DUF2442 domain-containing protein, a bacterial target, offers a surface on which charged side chains lie close to aromatic rings. A binder must make up for the water it strips from the polar groups while fitting the nonpolar ones. Here a nanobody is edited in rounds, each compared with the best design so far, the working design. All structures, and all verdicts on whether a swap helps or hurts binding, come from computation rather than measurement.

Target: MVEVNKAKYLGDYVINLSFNNGRSGNVNLEESLFNDKRAAFAVLRDKSEFSKFKVEHSTLVWGDEFELAAEYLFFLAFKDDPELQDQFKAWGYVA

Starting nanobody: EVQLVESGGGLVQAGGSLRLSCVASGITVGLSAIAWYRQPPGNERDWVATIEFGIIEYADSVKGRFTVSRDNAKNTLYLQMNSLEPEDTATYYCWDKLSDIWGQGTLVTVSS

Predicted structure:
């Protein structure tokens, strides 16, 4: 089970994440925020609101109820890693 | 516009199988928790299963018989239902936790 341990804001829509398996990497959430039509994503397109994330429930959370799947964040951070492609297929993020 | 559309319901004999689909528009299915619920005729909606954060949890009544899966290329969530019983008769809904949006439902009727 993938868990986010730490998060550091790097500016724009980029956050450095440390995961429970010892890996760390940067996620850029710009495409995620601008391609999803849900109202909560529109709020986070404002960078001042985006920067208000915190780590709760072992993932990134904004406000009381907006959280992203830790597996999705892990996928974004490491999507080009050839050793992880079978895992990403098993999670349904790649074909 | 955000929309969830369920399909795959129908009439099936007890012991049979069905696969339900939940096709999403305007959201990316793998980003946040999505759940299956069902509403038996004349009753309240009951939780069936949730896929969130790489964990799939099932209600005790369906554990071992129902399986949730996800296909991000099709932006679709599936519910594979096996060993169906008359008590599984219900309208099945998918629900997006983040937006609090429900689909229209798909009716499953299990005859004895």
């Amino acid at each position: 089970m993938v868990e986010v341990n730490k998060a550091k804001y790097l500016g724009d829509y980029v956050i450095n994440l440390s995961f429970n398996n010892g890996r760390s990497g940067n996620v850029n959430l710009e495409e995620s925020l601008f391609n999803d039509k849900r109202a909560a994503f529109a709020v986070l397109r404002d960078k001042s609101e985006f920067s208000k994330f915190k780590v709760e429930h072992s993932t990134l959370v904004w406000g009381d109820e907006f959280e992203l799947a830790a597996e999705y964040l892990f996928f974004l951070a490491f999507k080009d890693d050839p050793e992880l492609q079978d895992q990403f297929k098993a999670w349904g993020y790649v074909a | 516009e955000v929309q969830l559309v369920e399909s795959g319901g129908g009439l099936v004999q007890a012991g049979g199988s069905l696969r339900l689909s939940c096709v999403a528009s305007g959201i990316t299915v793998g980003l946040s928790a999505i759940a299956w619920y069902r509403q038996p005729p004349g009753n309240e909606r009951d939780w069936v299963a949730t896929i969130e954060f790489g964990i799939i949890e099932y209600a005790d009544s369906v554990k071992g018989r129902f399986t949730v899966s996800r296909d991000n290329a099709k932006n679709t969530l599936y519910l594979q239902m096996n060993s169906l019983e008359p008590e599984d008769t219900a309208t099945y809904y998918c629900w997006d936790k983040l937006s609090d949006i429900w689909g229209q439902g798909t009716l499953v009727t299990v005859s004895s």

Residues are numbered sequentially along each chain, not by an antibody scheme, and every swap is in the binder. The starting design has no reliably modelled placement on the target.

Round 1 makes I55→L in CDR2, and as a result predicted affinity is essentially neither gained nor lost. The two side chains are similarly nonpolar, and neither version settles into a credible complex. The starting sequence remains the working design.

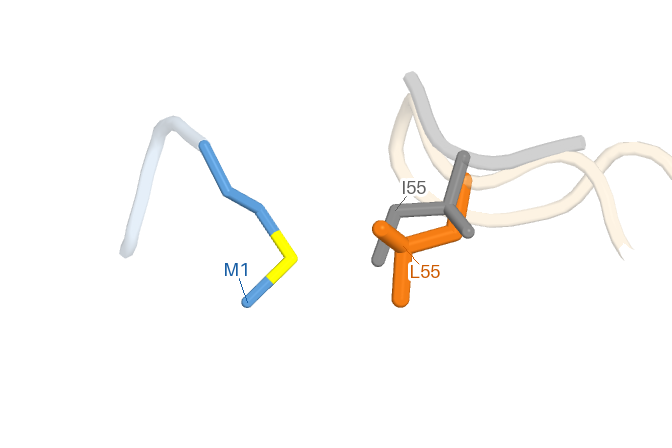
I55→L near target M1, with the old side chain in gray, the new one in orange and the target in blue. Here and below, any dashes link polar atoms that lie close in one sampled model; the text goes by what most predictions agree on, which may be fewer bonds.

Round 2 combines L31→I in CDR1 with E52→N and G54→P in CDR2, and relative to the working design it is predicted to bind far better. A defined complex appears. Binder I31 rests against the target's helical F41 and Y72, and its backbone hydrogen-bonds to that of target A69, which binder N52 only grazes. Binder P54 lies against target E71 and W91. Nonpolar burial, a stiffer loop and the removal of a negative charge may all contribute, but the credit cannot be divided. All three swaps are kept.

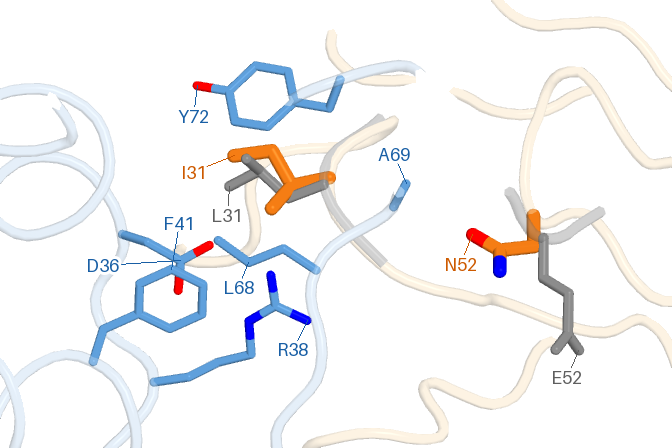
L31→I and E52→N with target R38, F41, A69 and Y72.

Round 3 adds P54→E, which is expected to weaken binding. The glutamate still meets target W91 but gives up target E71, while binder F53 gains contact with target A69 and Y93. Repulsion from E71 and the loss of proline's rigidity are plausible causes. P54 stays.

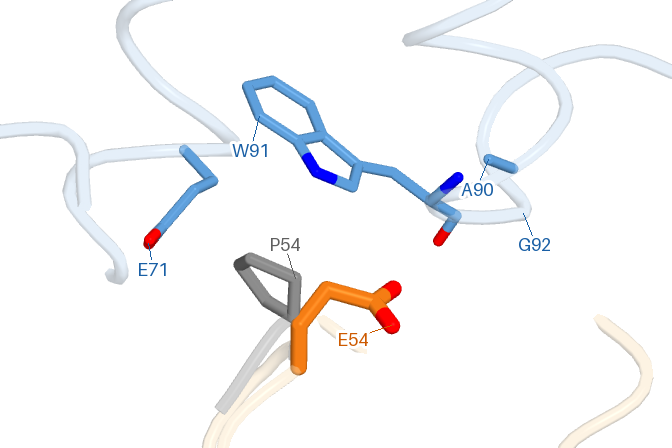
P54→E beside target E71 and W91.

Round 4 tries T28→L in CDR1, which is predicted to come out behind the working design. The backbone hydrogen bond to target D36 survives, so the contacts do not explain the decline. Leucine may simply suit this polar loop less well than threonine, which is retained.

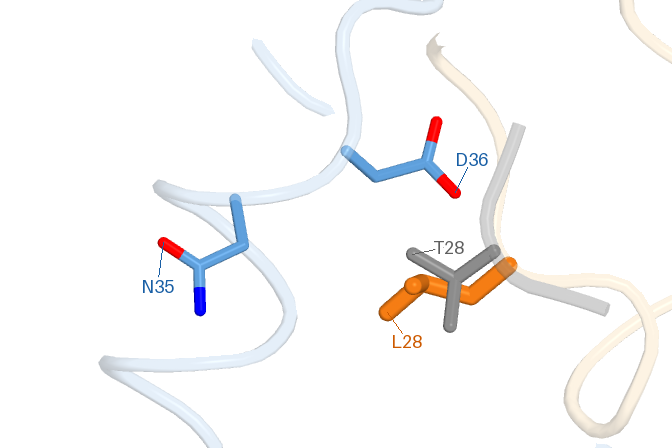
T28→L beside target N35 and D36.

Round 5 makes P54→K, and this variant is modelled as a much weaker binder. Where proline fitted against target E71 and W91, lysine merely brushes target M1, V2 and E71, and binder F53 now lies along target E67, L68 and A69. Since both charges fare poorly, proline's compact, rigid ring probably matters more than charge pairing with E71. The swap is dropped.

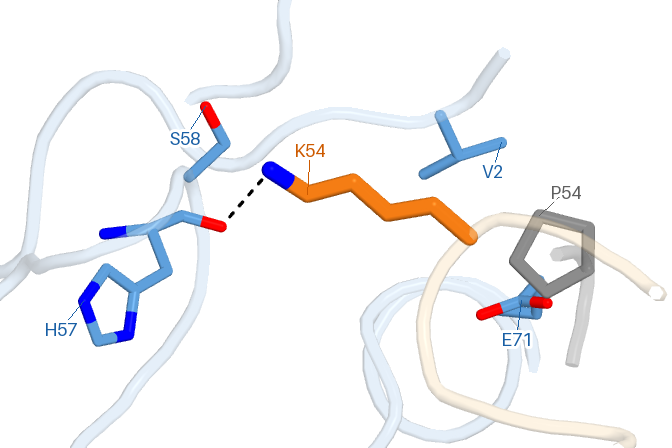
P54→K near target V2 and E71, with the old binder laid onto the new pose.

Round 6 makes G30→S in CDR1, which per the model greatly boosts affinity. Glycine's backbone hydrogen bond to target Y93 gives way to a faint contact, and binder I31 loses its backbone bond to target A69, although binder F53 gains packing on target Y93. These changes do not account for so large a gain; serine may help by restricting a flexible loop. S30 joins the working design.

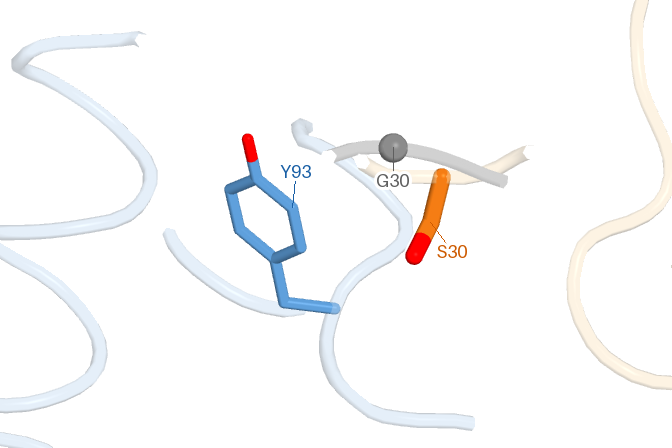
G30→S beside target Y93.

Round 7 makes F53→M in CDR2, and much predicted affinity is lost as a result. The phenylalanine ring lies against target E71, W91 and Y93, whereas methionine only skims target A69, E71 and W91. A flexible chain may take up room here without repaying it in packing. F53 stays.

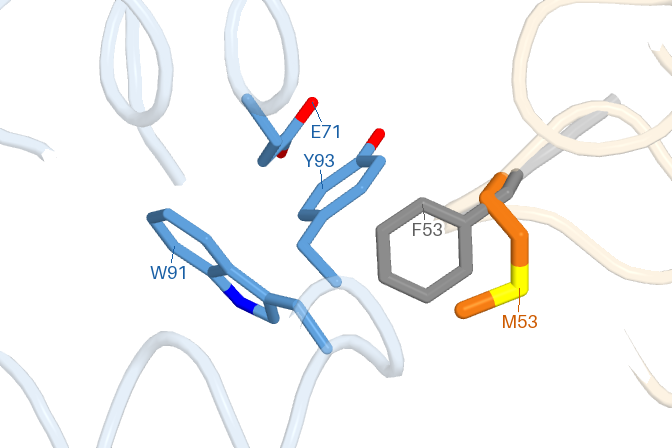
F53→M with target E71, W91 and Y93.

Round 8 makes D96→N in CDR3, which is predicted to bind far worse than the working design. The aspartate sits against target R38 and forms a salt bridge with it; with asparagine, the complex can no longer be placed reliably. The swap preserves size and removes charge, which suggests that this ion pair anchors the interface. D96 is retained.

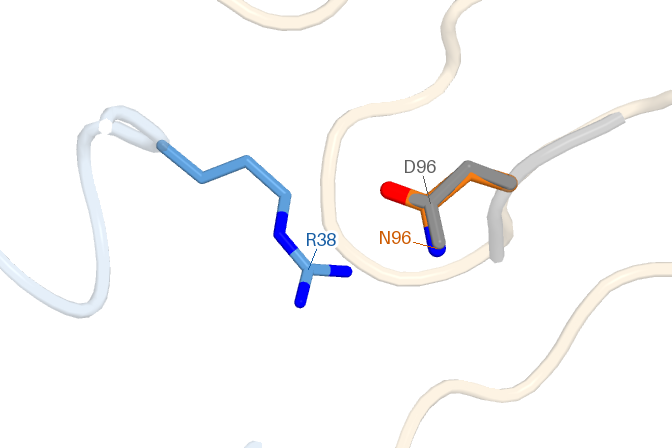
D96→N beside target R38, with the variant laid onto the earlier design's pose.

Round 9 adds I31→L, F53→Y and D96→N together, which is expected to make binding much weaker. No dependable complex remains to preserve the contacts of binder I31 with target F41 and Y72, of binder F53 with target E71, W91 and Y93, or of binder D96 with target R38. D96→N has this effect alone, so little can be learned about the other two. None is kept.

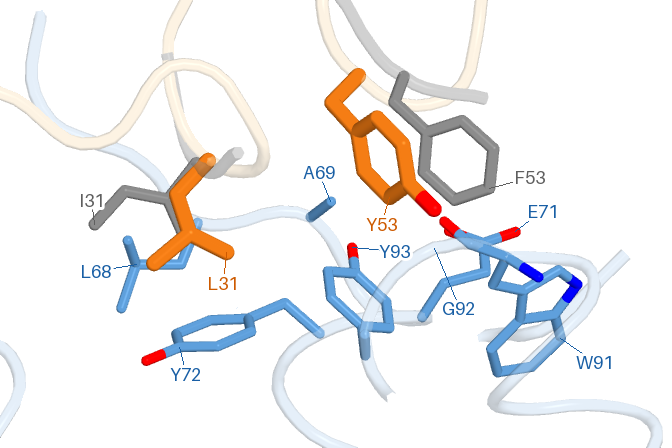
F53→Y and I31→L with target A69, E71, Y72, W91 and Y93, the variant laid onto the earlier design's pose.

Round 10 combines I31→Y with L98→Y and S99→I in CDR3, and is predicted to fall far behind the working design. Beforehand, binder I31 meets target F41 and Y72, binder L98 nestles among target R38, A40, F41 and F66, and binder S99 rests on target R38. Afterwards the binder has no credible placement. The larger side chains may crowd the area around target F41 and R38, though no single swap can be blamed. All are discarded.

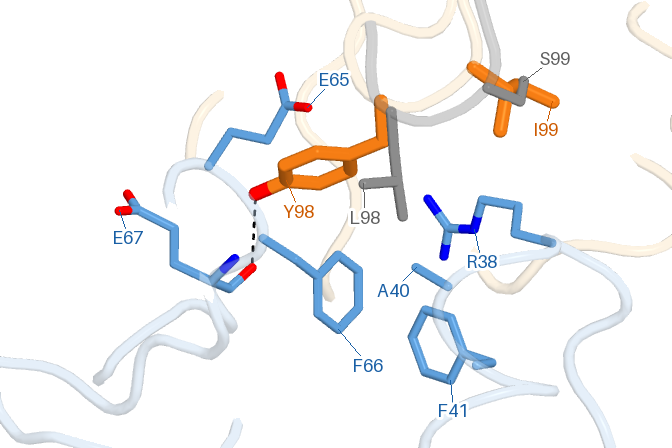
L98→Y and S99→I with target R38, A40, F41 and F66.

Round 11 makes F53→G, giving a variant that is modelled as a stronger binder. The ring's packing on target E71, W91 and Y93 disappears, and glycine just grazes target A69 and Y93. However, binder S30 now packs against target Y93 and hydrogen-bonds to it through the backbone, and binder I31 regains its backbone bond to target A69, while binder L98 lets go of target A40. Removing the side chain may let CDR1 seat more closely, an opportunity that the still bulky methionine would not offer. G53 is carried forward.

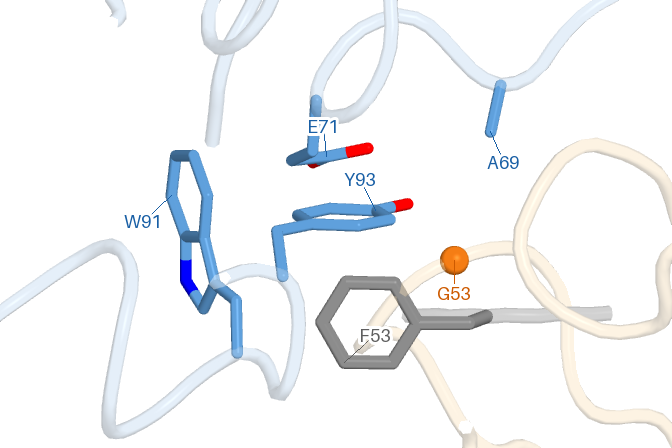
F53→G with target A69, E71, W91 and Y93.

Round 12 makes S32→V in CDR1, which per the model lowers affinity. Binder S32 hydrogen-bonds to target R38, while valine instead leans on target L68. Binder L98 gains contact with target R38 and A40, but binder T28 loses a hydrogen bond to target D36. The added packing apparently fails to repay the lost polar bonds, and serine stays.

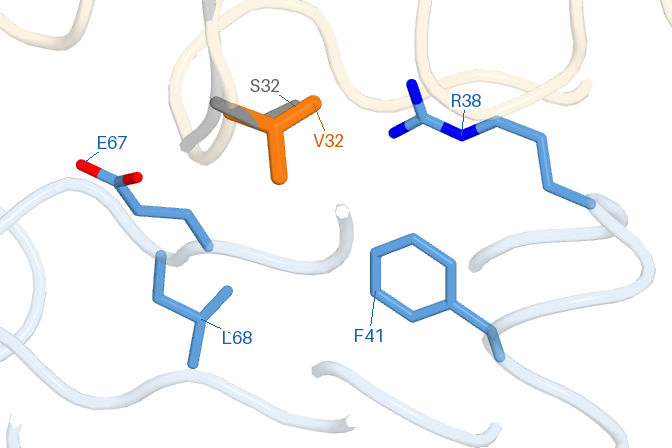
S32→V with target R38 and L68.

Round 13 makes G26→R in CDR1, resulting in a large predicted loss of affinity. The backbone hydrogen bond to target K37 persists, and arginine adds packing against that lysine. Placing two positive charges together may be costly, or the loop may need a backbone shape that favors glycine. G26 is retained.

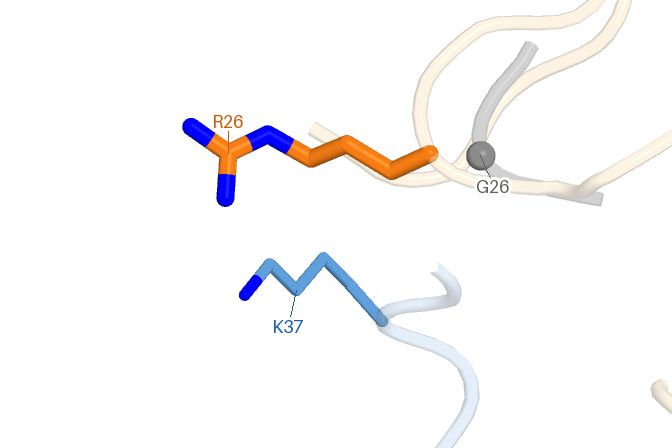
G26→R beside target K37.

Round 14 makes I55→M, which is predicted to bind about as well as the working design. Isoleucine rests on target E71, while methionine only brushes target M1 and E71. That packing seems to contribute little, and I55 stays.

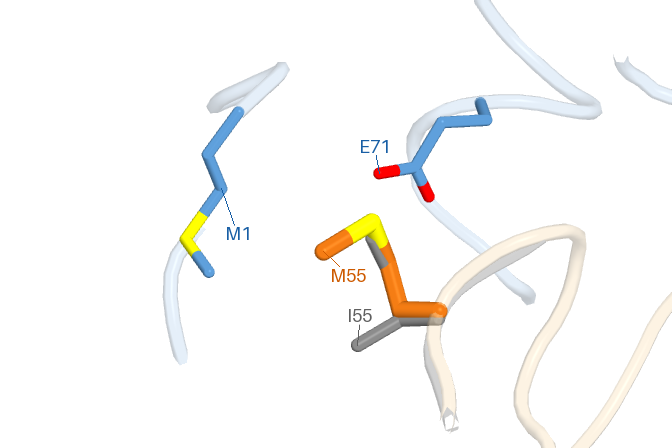
I55→M with target M1 and E71.

Round 15 adds P54→K again, now alongside S30 and G53, and binding is expected to be much weaker. This time lysine keeps proline's contacts with target E71 and W91 and adds a backbone hydrogen bond to E71. Elsewhere, binder T28 loses a hydrogen bond to target D36 and binder I55 leaves target E71. Proline may therefore support the wider fit by holding CDR2 in shape, and it is kept.

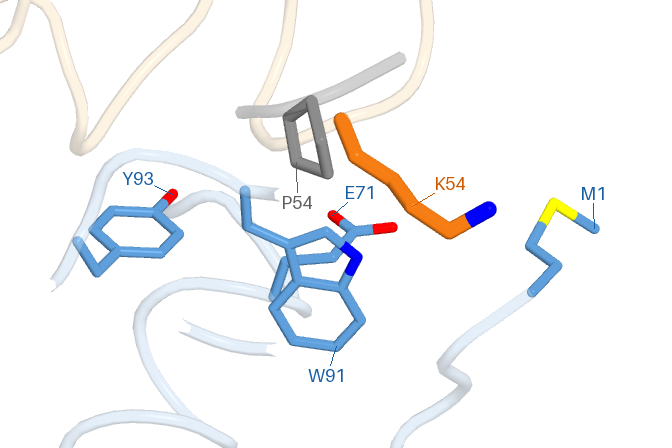
P54→K with target E71, W91 and Y93.

Round 16 combines I31→L, N52→K and E57→K, and is predicted to finish far behind the working design. Leucine keeps isoleucine's contacts with target F41, Y72 and A69 but loses target L68. Binder K52 replaces asparagine's faint contacts with a salt bridge to target E67 and packing on target A69, and binder position 57 makes no lasting contact in either form. The T28 and I55 contacts lost in round 15 are lost here too. The new ion pair does not rescue the combination, whose decline cannot be assigned to one swap. None is kept.

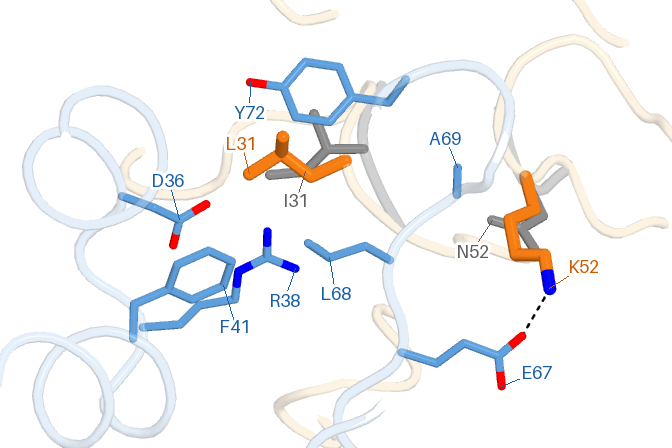
I31→L and N52→K with target F41, E67, L68, A69 and Y72.

Round 17 makes I31→W, and this variant is modelled as a much weaker binder. Tryptophan still meets target F41 and Y72, reaches the target's S32 and hydrogen-bonds to target D36, but gives up target L68 and the backbone bond to target A69. Binder L98 gains target R38 and A40, while binder T28 and S30 each lose a hydrogen bond and binder I55 leaves target E71. The large ring probably pushes CDR1 out of position. I31 stays.

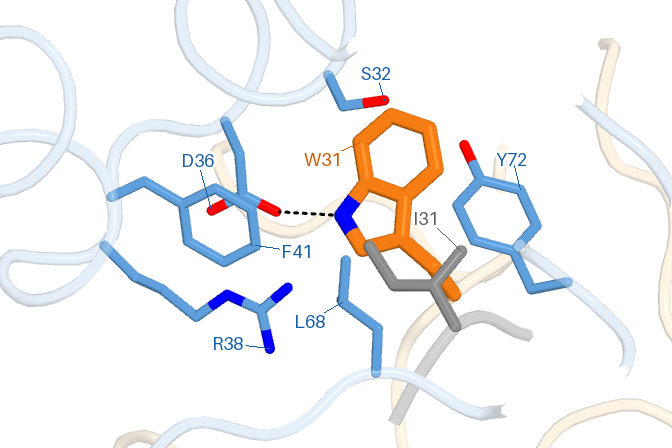
I31→W with target S32, D36, F41, L68 and Y72.

Round 18 makes I31→K, which per the model sharply lowers affinity. The binder adopts a different pose, in which lysine abandons target F41, L68 and Y72 to lie against target G92 and hydrogen-bond to its backbone. The nonpolar patch likely cannot accommodate a buried charge. The swap is dropped.

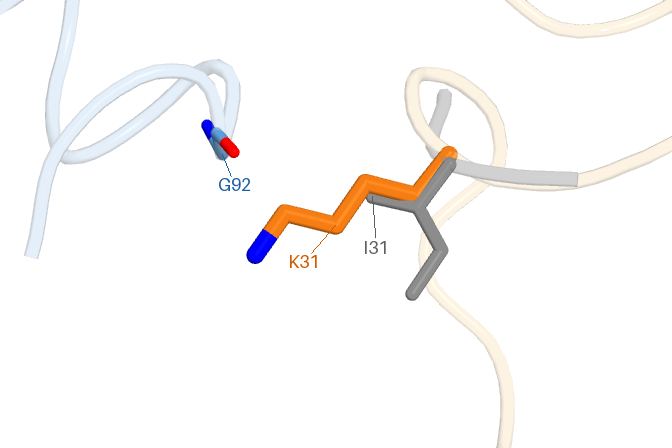
I31→K beside target G92, with the old binder laid onto the new pose.

The best design overall is that of round 11, carrying G30→S, L31→I, E52→N, F53→G and G54→P. It is predicted to bind far better than the start, through a confidently modelled interface.

Final nanobody: EVQLVESGGGLVQAGGSLRLSCVASGITVSISAIAWYRQPPGNERDWVATINGPIIEYADSVKGRFTVSRDNAKNTLYLQMNSLEPEDTATYYCWDKLSDIWGQGTLVTVSS

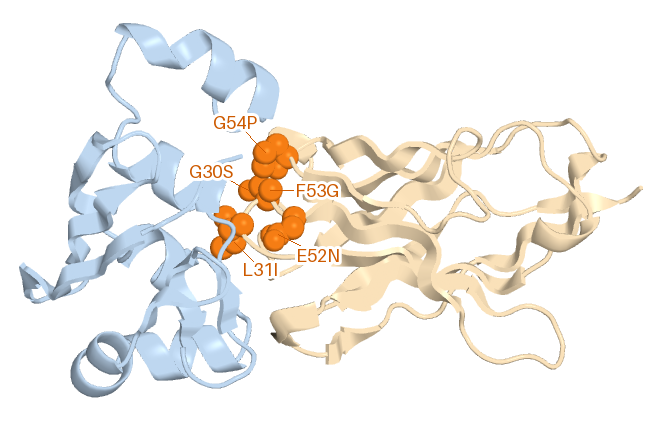
The final complex, with the target in pale blue, the binder in pale orange and side chains that differ from the start as orange spheres.

The predictions favor a binder that pairs a charged anchor with compact nonpolar packing. Target R38 is best met by the negative charge of binder D96 and a hydrogen bond from binder S32, with binder V2, I27 and S99 packed around it. The target's nonpolar patch favors isoleucine at binder position 31, against F41, L68 and Y72, while binder L98 covers target F41 and F66. Small CDR1 residues supply hydrogen bonds, from binder G26 to target K37, binder T28 to target D36 and R38, and binder S30 to target Y93. In CDR2, the models prefer glycine at 53 and proline at 54, the latter against target E71 and W91, while position 55 tolerates methionine as well as isoleucine.

The predictions disfavor neutralizing binder D96, placing a large ring or a charge at 31, exchanging P54 for a charged residue, and putting methionine at 53, arginine at 26, leucine at 28 or valine at 32. An extra local contact is a poor guide on this target, since several swaps that gain one disturb hydrogen bonds elsewhere and lower predicted affinity.